Client: Which surface of the target, a Sel1 repeat family protein, does this nanobody cover?

The target: MKFRSVSNPVTSTSHGVTPPKRISMRVAEWLLDSPRLGDSPSVKHLAGRLLKQPAREGVVAAQSRLGQLMCRECGNARDRRIGQDLLRQAARAGDDRARRALGEIEG

The starting binder: QLQLVESGGGLVQAGGSMRLSCAASGSVTSFLDGWHRQAPGKQRELVAAILYDRTIYDDSVKGRFTISRDNTKNTVYLQMNSLKVEDTAVYYCARILLGPYAPEYWGQGTQVTVSS

This is the structural model for those sequences.
């Protein structure tokens, strides 16, 4: 499973206001939380694609879920580093799942 | 290569109903279908989606709109009831194939206009 890299997240949250969840975020969560479908590589790839725009726009839950997917599901070091950066962004914003996921990766 | 063609749009009075259809060409097995809309000057937004027997709706249309699919006709539908002026938009169907790369396909859109 491959994800395209997030091109430039550094300045995406300069306004300091987290926008409401996008419908694409709701669809991605709906897919990933399915008991039978959420473990499918095809469904994970689709969910990752749906999470890219909300994550670029600063939606913390999207950064956390996309970061976890990129760290666990990618087969290359570049995507893993991008996933870790997304998890760090989400953890700084207070996301507990991102904090725990970073603890498991970084030790 | 896959083509999606929307039909069924037009002018309708507030409180009325309308059914949109999206006919797909080609043979595919696993896909996510969705209806999206774009009002003038606004961003395109997902209205409803269906994968197998599971559906999801935007909060603004829950209880009023129903997405369904007829695999024998390779067609996805959007039943729109209790229409409001705020539902006025160009409606697009989209299909995303499950699998590597997850390619996505869009129709050309159909105008829905709700008059007060």
């Amino acid at each position: 499973m491959k994800f395209r890299s997030v091109s430039n997240p550094v300045t995406s949250t300069s306004h300091g206001v987290t926008p409401p969840k996008r419908i694409s975020m709701r669809v991605a969560e709906w897919l990933l939380d399915s008991p039978r479908l959420g473990d499918s590589p095809s469904v994970k790839h689709l969910a990752g694609r749906l999470l890219k725009q909300p994550a670029r726009e600063g939606v913390v839950a999207a950064q956390s879920r996309l970061g976890q997917l990129m760290c666990r599901e990618c087969g290359n070091a570049r995507d893993r580093r991008i996933g870790q950066d997304l998890l760090r962004q989400a953890a700084r914003a207070g996301d507990d799942r991102a904090r725990r996921a970073l603890g498991e990766i970084e030790g | 290569q896959l083509q999606l063609v929307e039909s069924g749009g037009g002018l309708v009075q507030a409180g009325g109903s309308m059914r949109l259809s999206c006919a797909a060409s080609g043979s595919v097995t696993s896909f996510l279908d969705g209806w999206h809309r774009q009002a003038p000057g606004k961003q395109r937004e997902l209205v409803a989606a269906i994968l197998y027997d599971r559906t999801i709706y935007d909060d603004s249309v829950k209880g009023r709109f129903t997405i369904s699919r007829d695999n024998t006709k390779n067609t996805v539908y959007l039943q729109m009831n209790s229409l409001k002026v705020e539902d006025t938009a160009v409606y697009y169907c989209a299909r995303i194939l499950l699998g590597p790369y997850a390619p996505e396909y869009w129709g050309q859109g159909t105008q829905v206009t709700v008059s007060s």

Consultant: A largely helical patch, where the target's hydrophobic Ile23, Val27, Trp30, Leu37 and Leu46 lie alongside its charged Arg26 and Arg49. The binder's CDR2 covers the area around target Trp30, while CDR3 meets target Leu46 and Arg49. Every structure, gain and loss described here is computed rather than measured. Each mutant is built on, and compared with, the best design so far, called the parent.

Client: What does Arg54Trp do in CDR2?

Consultant: It is predicted to be very harmful. Arg54 rests against target Trp30 and hydrogen-bonds to target Ser34, whereas the mutant has no reliable placement. A rigid ring probably cannot replace that flexible, polar reach.

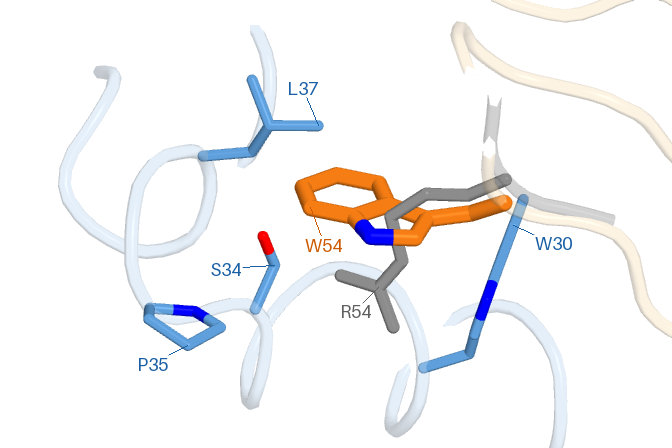
Arg54Trp near target Trp30 and Ser34, with the old side chain gray, the new one orange and target residues blue. Only one of the repeated predictions is pictured each time, with dashes for its possible hydrogen bonds; the text goes by what most predictions agree on, which may be fewer bonds.

Client: And Leu97Pro + Ala102Tyr in CDR3?

Consultant: The pair is predicted to be helpful and becomes the parent. Leu97 has no stable contact, but Pro97 hydrogen-bonds through its backbone to target Arg49, as position 102 continues to do. The binder shifts, bringing its Leu32 against target Val27. Proline may stiffen the loop usefully, though neither edit is tested alone.

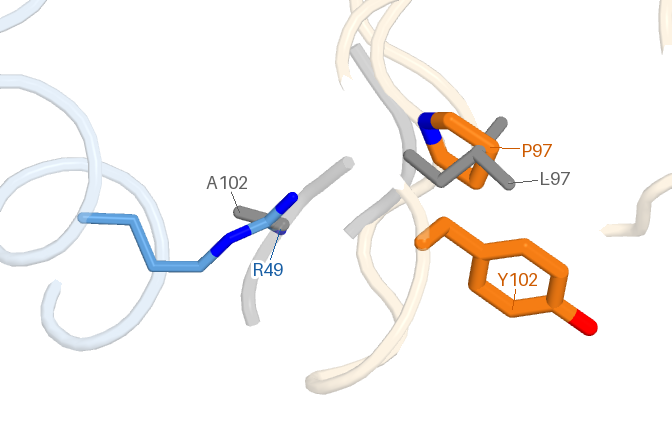
Leu97Pro + Ala102Tyr with target Arg49.

Client: What about Leu32Ser + Pro97Thr?

Consultant: This mutant is predicted to be strongly harmful. In the parent, CDR1's Leu32 touches target Val27 and Leu46, and Pro97 bonds to target Arg49. No dependable pose remains, perhaps through lost hydrophobic surface, a looser loop, or both.

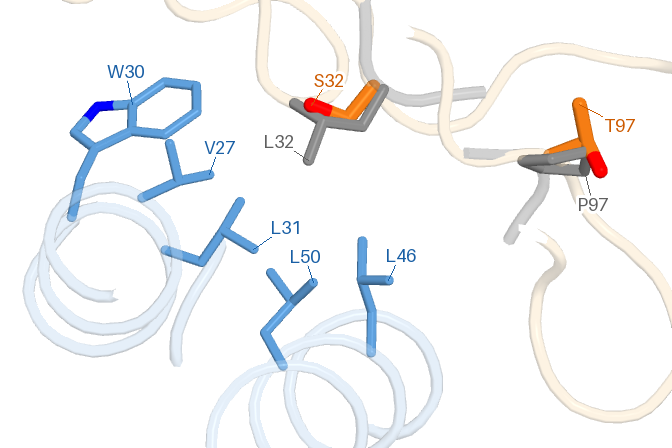
Leu32Ser + Pro97Thr with target Val27, Leu31 and Leu46.

Client: How does Tyr101Leu fare?

Consultant: It is predicted to be helpful and is carried forward. Neither side chain holds a steady contact, so the benefit may be indirect. Elsewhere, binder Leu32 gains target Leu31, binder His36 hydrogen-bonds to the backbone of target Ser24, and binder Leu46 meets target Arg26.

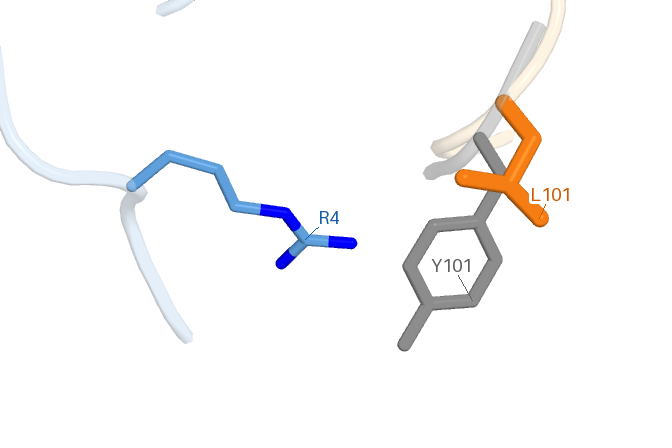
Tyr101Leu with target Arg4.

Client: What happens with Ile56Phe?

Consultant: That edit is predicted to be harmful. Ile56 lies against target Trp30, and phenylalanine also reaches target Ile23 and Val27. However, the binder moves, and its His36 loses target Ile23 and Ser24. The extra local contact seems to cost fit elsewhere.

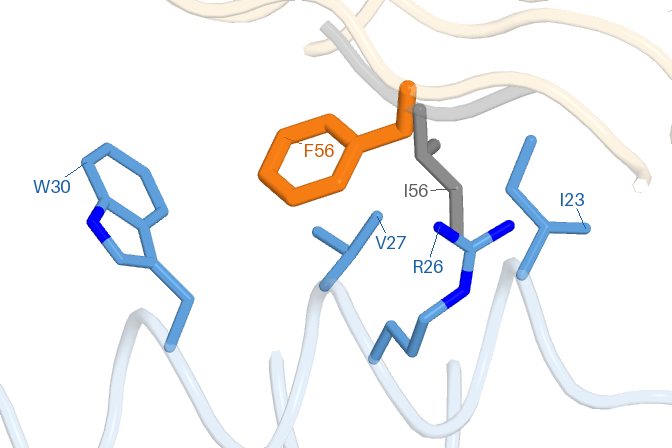
Ile56Phe with target Ile23, Val27 and Trp30.

Client: And Leu98Met + Pro100Gln?

Consultant: Together they are predicted to be very harmful. Leu98 sits against target Leu46, while Pro100 grazes target His45 and Arg49. The mutant cannot be placed with confidence, so the contacts do not show which edit is responsible.

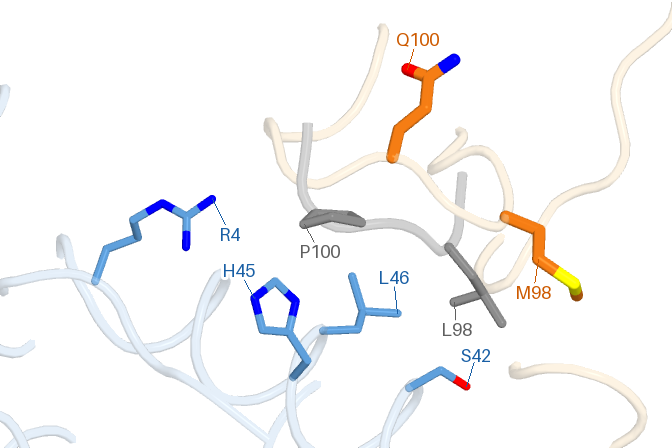
Leu98Met + Pro100Gln with target Ser42, His45 and Leu46.

Client: What of Arg54Trp + Glu104Tyr?

Consultant: The combination is predicted to be highly harmful, leaving no trustworthy pose. The parent's Arg54 contacts target Trp30, Leu37 and the Pro35 backbone, and its Glu104 hydrogen-bonds to the backbone of target Ile23. Given its earlier result, Arg54Trp could be enough to explain this.

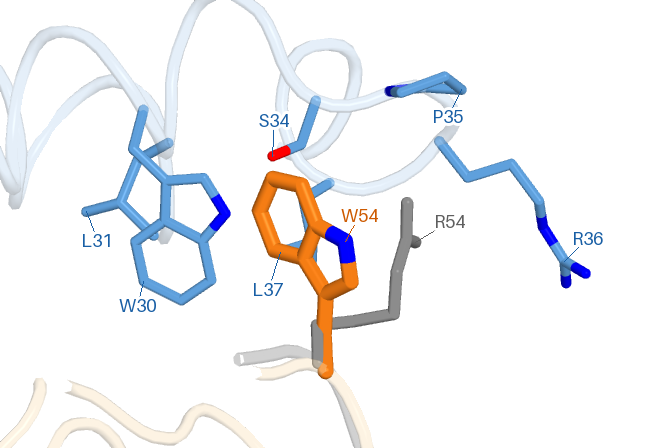
Arg54Trp with target Trp30, Pro35 and Leu37.

Client: How about Pro103Arg?

Consultant: It is predicted to be very harmful. Pro103 only brushes target Arg49, and arginine finds no lasting partner. The binder shifts, and its Leu32 loses target Leu31 and Leu46. This proline probably matters for loop shape more than for contact.

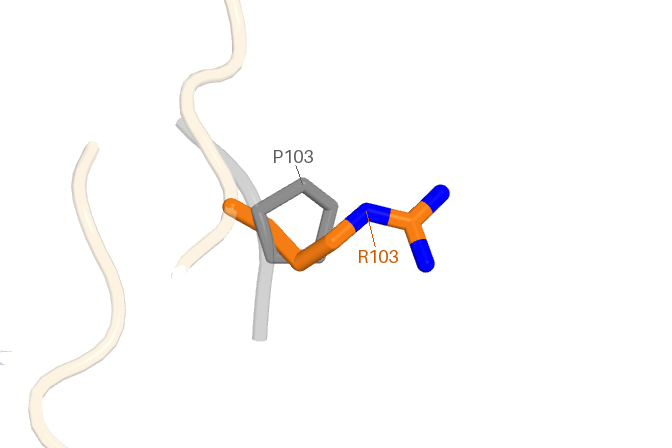
Pro103Arg, with no target residue close enough to draw.

Client: What does Ile56Ala + Ile96Thr do?

Consultant: This pair is predicted to be strongly harmful. Ile96 spans target Ile23, Leu46 and Arg49, but threonine keeps only target Leu46. In the shifted pose, Ala56 touches target Ile23 and Arg26 as well as Trp30. Smaller side chains may fill the interface less well.

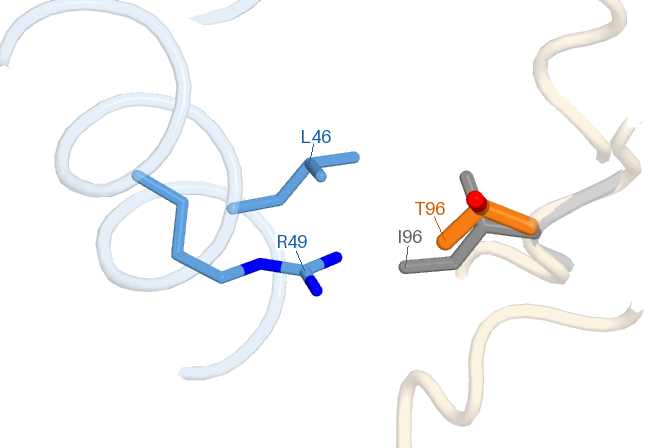
Ile96Thr with target Leu46 and Arg49.

Client: And Pro100Leu?

Consultant: That single edit is predicted to be very harmful. Pro100 makes only glancing contact with target His45 and Arg49, yet leucine leaves the pose uncertain. Proline's backbone constraint is a plausible reason.

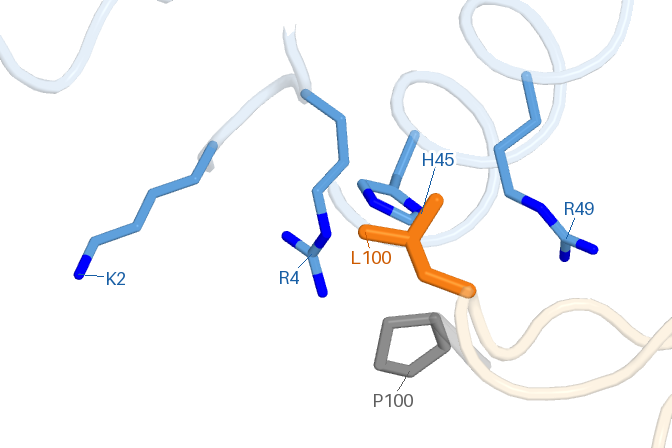
Pro100Leu with target His45 and Arg49.

Client: What about Ala49Val in CDR2?

Consultant: It is predicted to be highly harmful. Binder Ala49 lies just within reach of target Val27 and Trp30, and with valine no convincing pose emerges. There may be no room for a branched side chain.

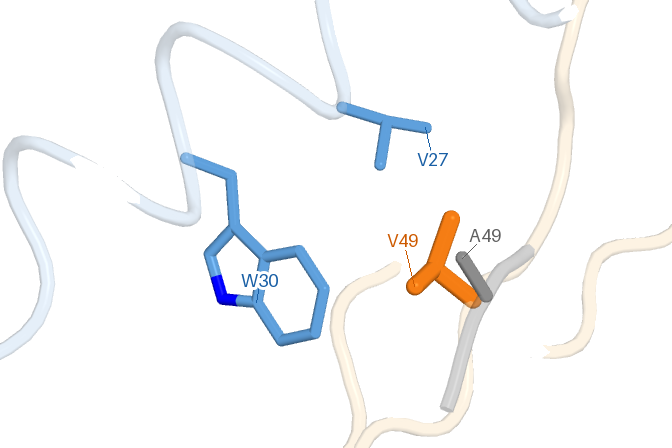
Ala49Val with target Val27 and Trp30.

Client: How does Ile56Glu + Glu104Trp fare?

Consultant: The mutant is predicted to be very harmful. Glu56 keeps target Trp30 and adds contacts including a salt bridge to target Arg26. But position 104 leaves target Ile23 for Arg49 and Leu50, and binder Leu32 loses packing as the pose moves. The salt bridge apparently cannot compensate.

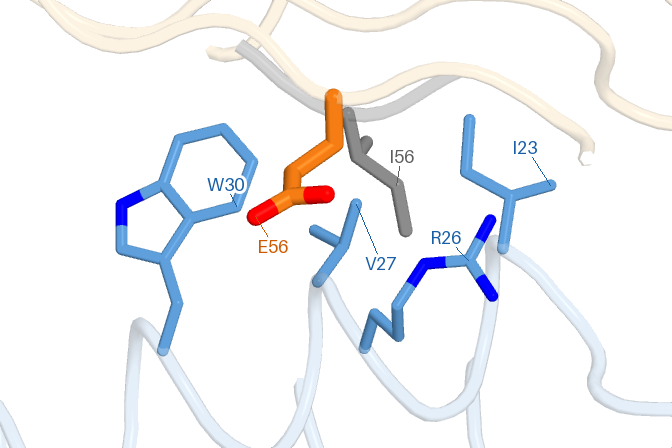
Ile56Glu with target Ile23, Arg26 and Trp30.

Client: And Leu51Val + Ile96Leu?

Consultant: These edits are predicted to be strongly harmful. In the parent, Leu51 meets target Leu37, and Ile96 meets target Ile23, Leu46 and Arg49. The mutant has no reliable placement. Both replacements are hydrophobic, which suggests that shape matters at one or both sites.

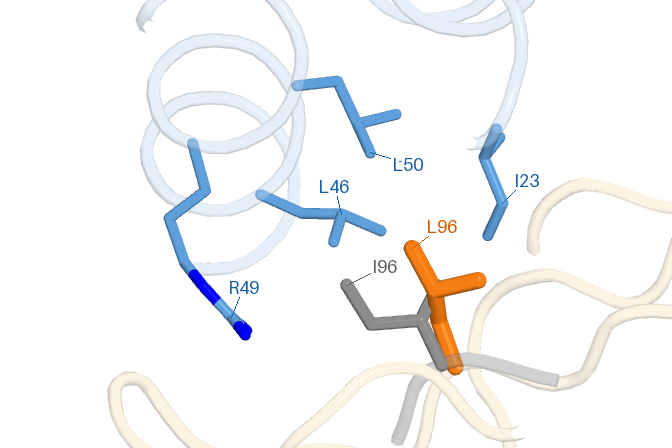
Ile96Leu with target Ile23, Leu46 and Arg49.

Client: What happens with Ile96Glu + Glu104Asp?

Consultant: It is predicted to be very harmful. Glu96 forms a salt bridge with target Arg49, but the binder shifts and both edited positions lose target Ile23. Charge may suit this hydrophobic spot poorly, and aspartate may be too short to make Glu104's hydrogen bond.

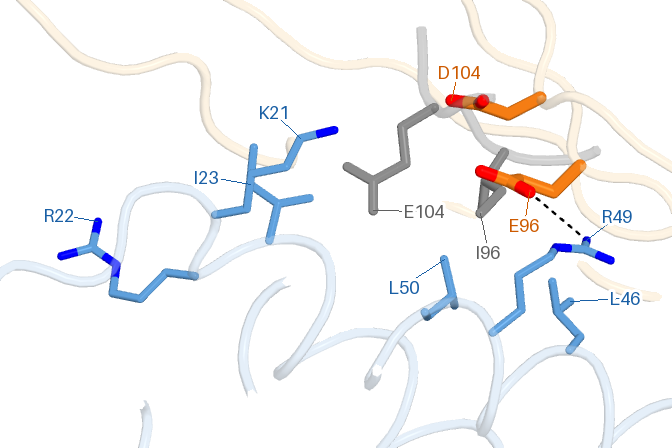
Ile96Glu + Glu104Asp with target Ile23, Leu46 and Arg49.

Client: What of Ile56Ala + Tyr102Ala?

Consultant: The two are predicted to be highly harmful. Position 102 loses its backbone bond to target Arg49 and merely skims target Ser42. Ala56 keeps target Trp30 and adds Ile23, but the binder moves and its His36 loses contacts. Either edit could drive that movement.

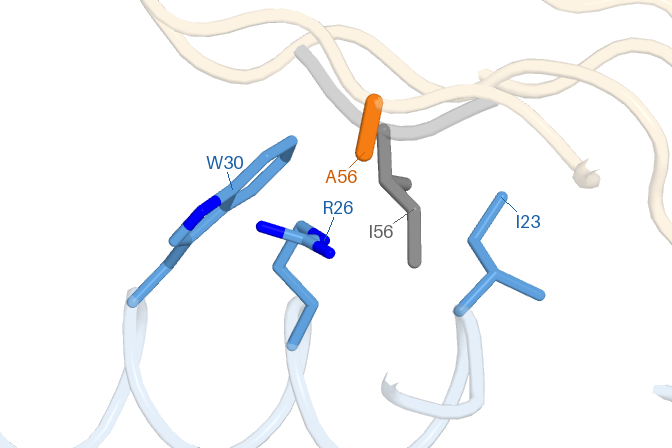
Ile56Ala with target Ile23, Arg26 and Trp30.

Client: And Arg54Lys + Pro100Tyr?

Consultant: This combination is predicted to be very harmful. Lys54 retains target Trp30 but loses Leu37 and the bond to the Pro35 backbone, while Tyr100 leans on target His45. Positive charge alone may not replace arginine, although removing the proline could also explain the result.

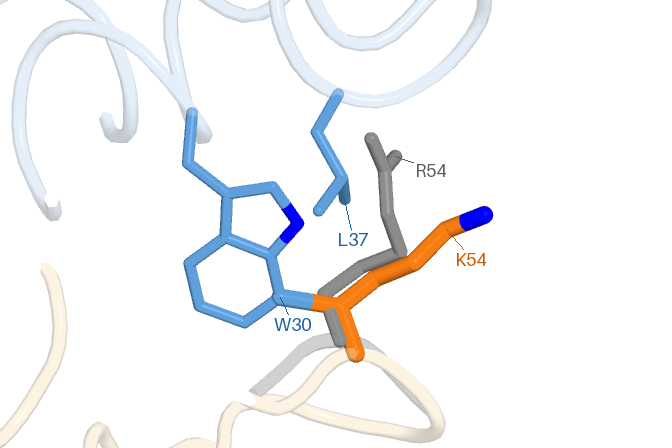
Arg54Lys with target Trp30 and Leu37.

Client: How about Ile56Met + Tyr102Gly?

Consultant: It is predicted to be helpful, and both edits join the parent. Met56 still lies against target Trp30, and Gly102 keeps the backbone bond to target Arg49, so that bond needs no aromatic ring. Binder Gly99 gains a backbone-to-backbone hydrogen bond with target Ser42. Added flexibility may ease the fit, but the credit cannot be divided.

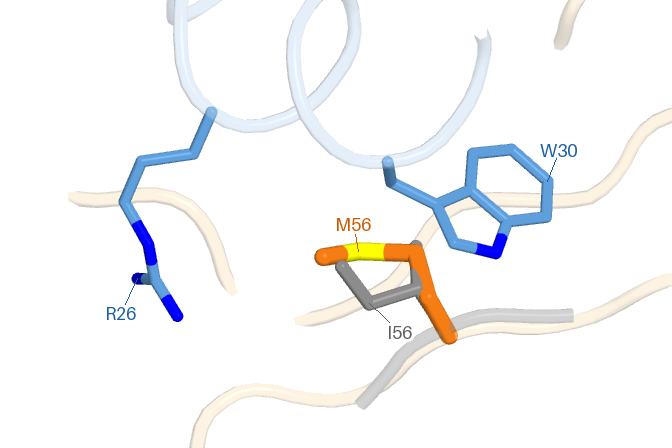
Ile56Met with target Arg26 and Trp30.

Client: What does Thr55Phe + Gly102Asp do?

Consultant: The pair is predicted to be strongly harmful. Position 55 hardly reaches target Trp30 either way. Despite its complementary charge, Asp102 loses the backbone bond to target Arg49, and binder Leu32 trades target Val27 and Leu31 for Trp30. Altered loop geometry is one possible cause.

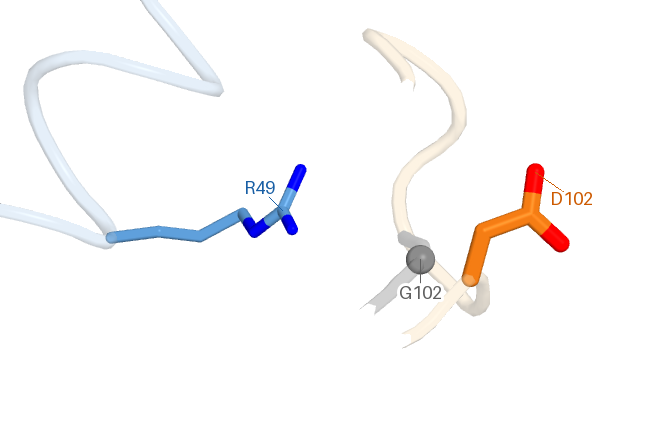
Gly102Asp with target Arg49.

Client: And Ala94Asp?

Consultant: That is predicted to be very harmful. Ala94 nestles against target Ile23, whereas aspartate holds no contact, and binder His36 also loses that isoleucine as the pose shifts. Burying a charge there is probably too costly.

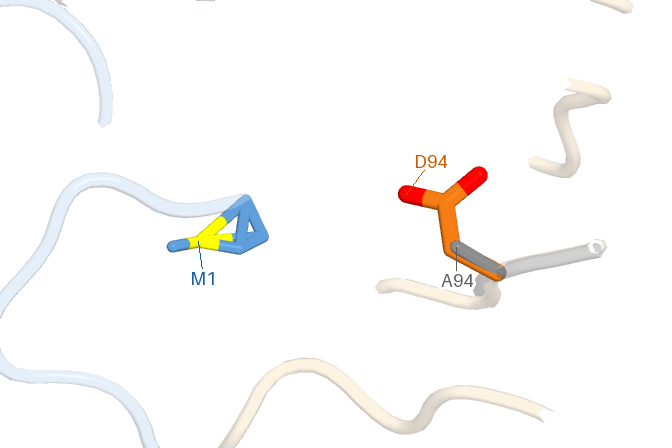
Ala94Asp with target Met1, the old binder overlaid on the new pose.

Client: Which design comes out best overall?

Consultant: The one carrying Ile56Met + Leu97Pro + Tyr101Leu + Ala102Gly relative to the start. It is predicted to be far better than the starting binder, with a confidently modelled interface.

Its sequence: QLQLVESGGGLVQAGGSMRLSCAASGSVTSFLDGWHRQAPGKQRELVAAILYDRTMYDDSVKGRFTISRDNTKNTVYLQMNSLKVEDTAVYYCARIPLGPLGPEYWGQGTQVTVSS

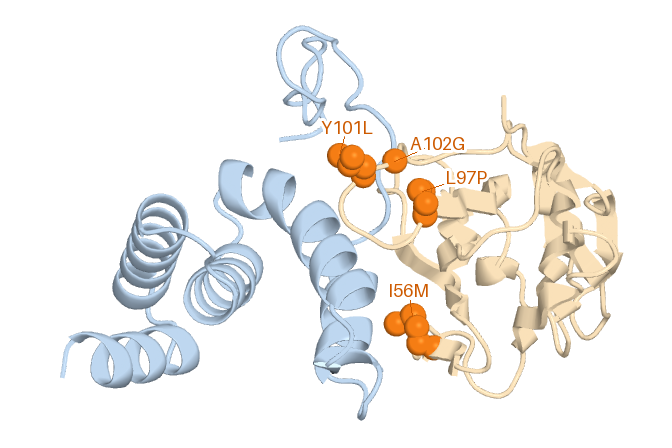
The final complex, with the target pale blue, the binder pale orange and side chains that differ from the start as orange spheres.

Client: So what does this target want from a binder?

Consultant: The predictions favor closely fitted hydrophobic cover. Binder Leu32, Ile96 and Leu98 share target Leu46, while binder Leu51, Arg54 and Met56 gather on target Trp30. Target Ile23 is enclosed by the binder's small Ala94, His36, Ile96 and Glu104, with the histidine and glutamate also hydrogen-bonding to the target backbone.

Around target Arg49 and Ser42, they favor hydrogen bonds from the CDR3 backbone, in a loop with prolines at 97, 100 and 103, glycines at 99 and 102, and leucine at 101.

They disfavor tryptophan at binder position 54, phenylalanine at 56, valine at 49, charge at 94 and replacing the loop prolines. Mutants with polar residues at 32 or 96 also fare poorly, though only tested in pairs. Above all, they favor preserving the existing fit over adding a contact or salt bridge at its expense.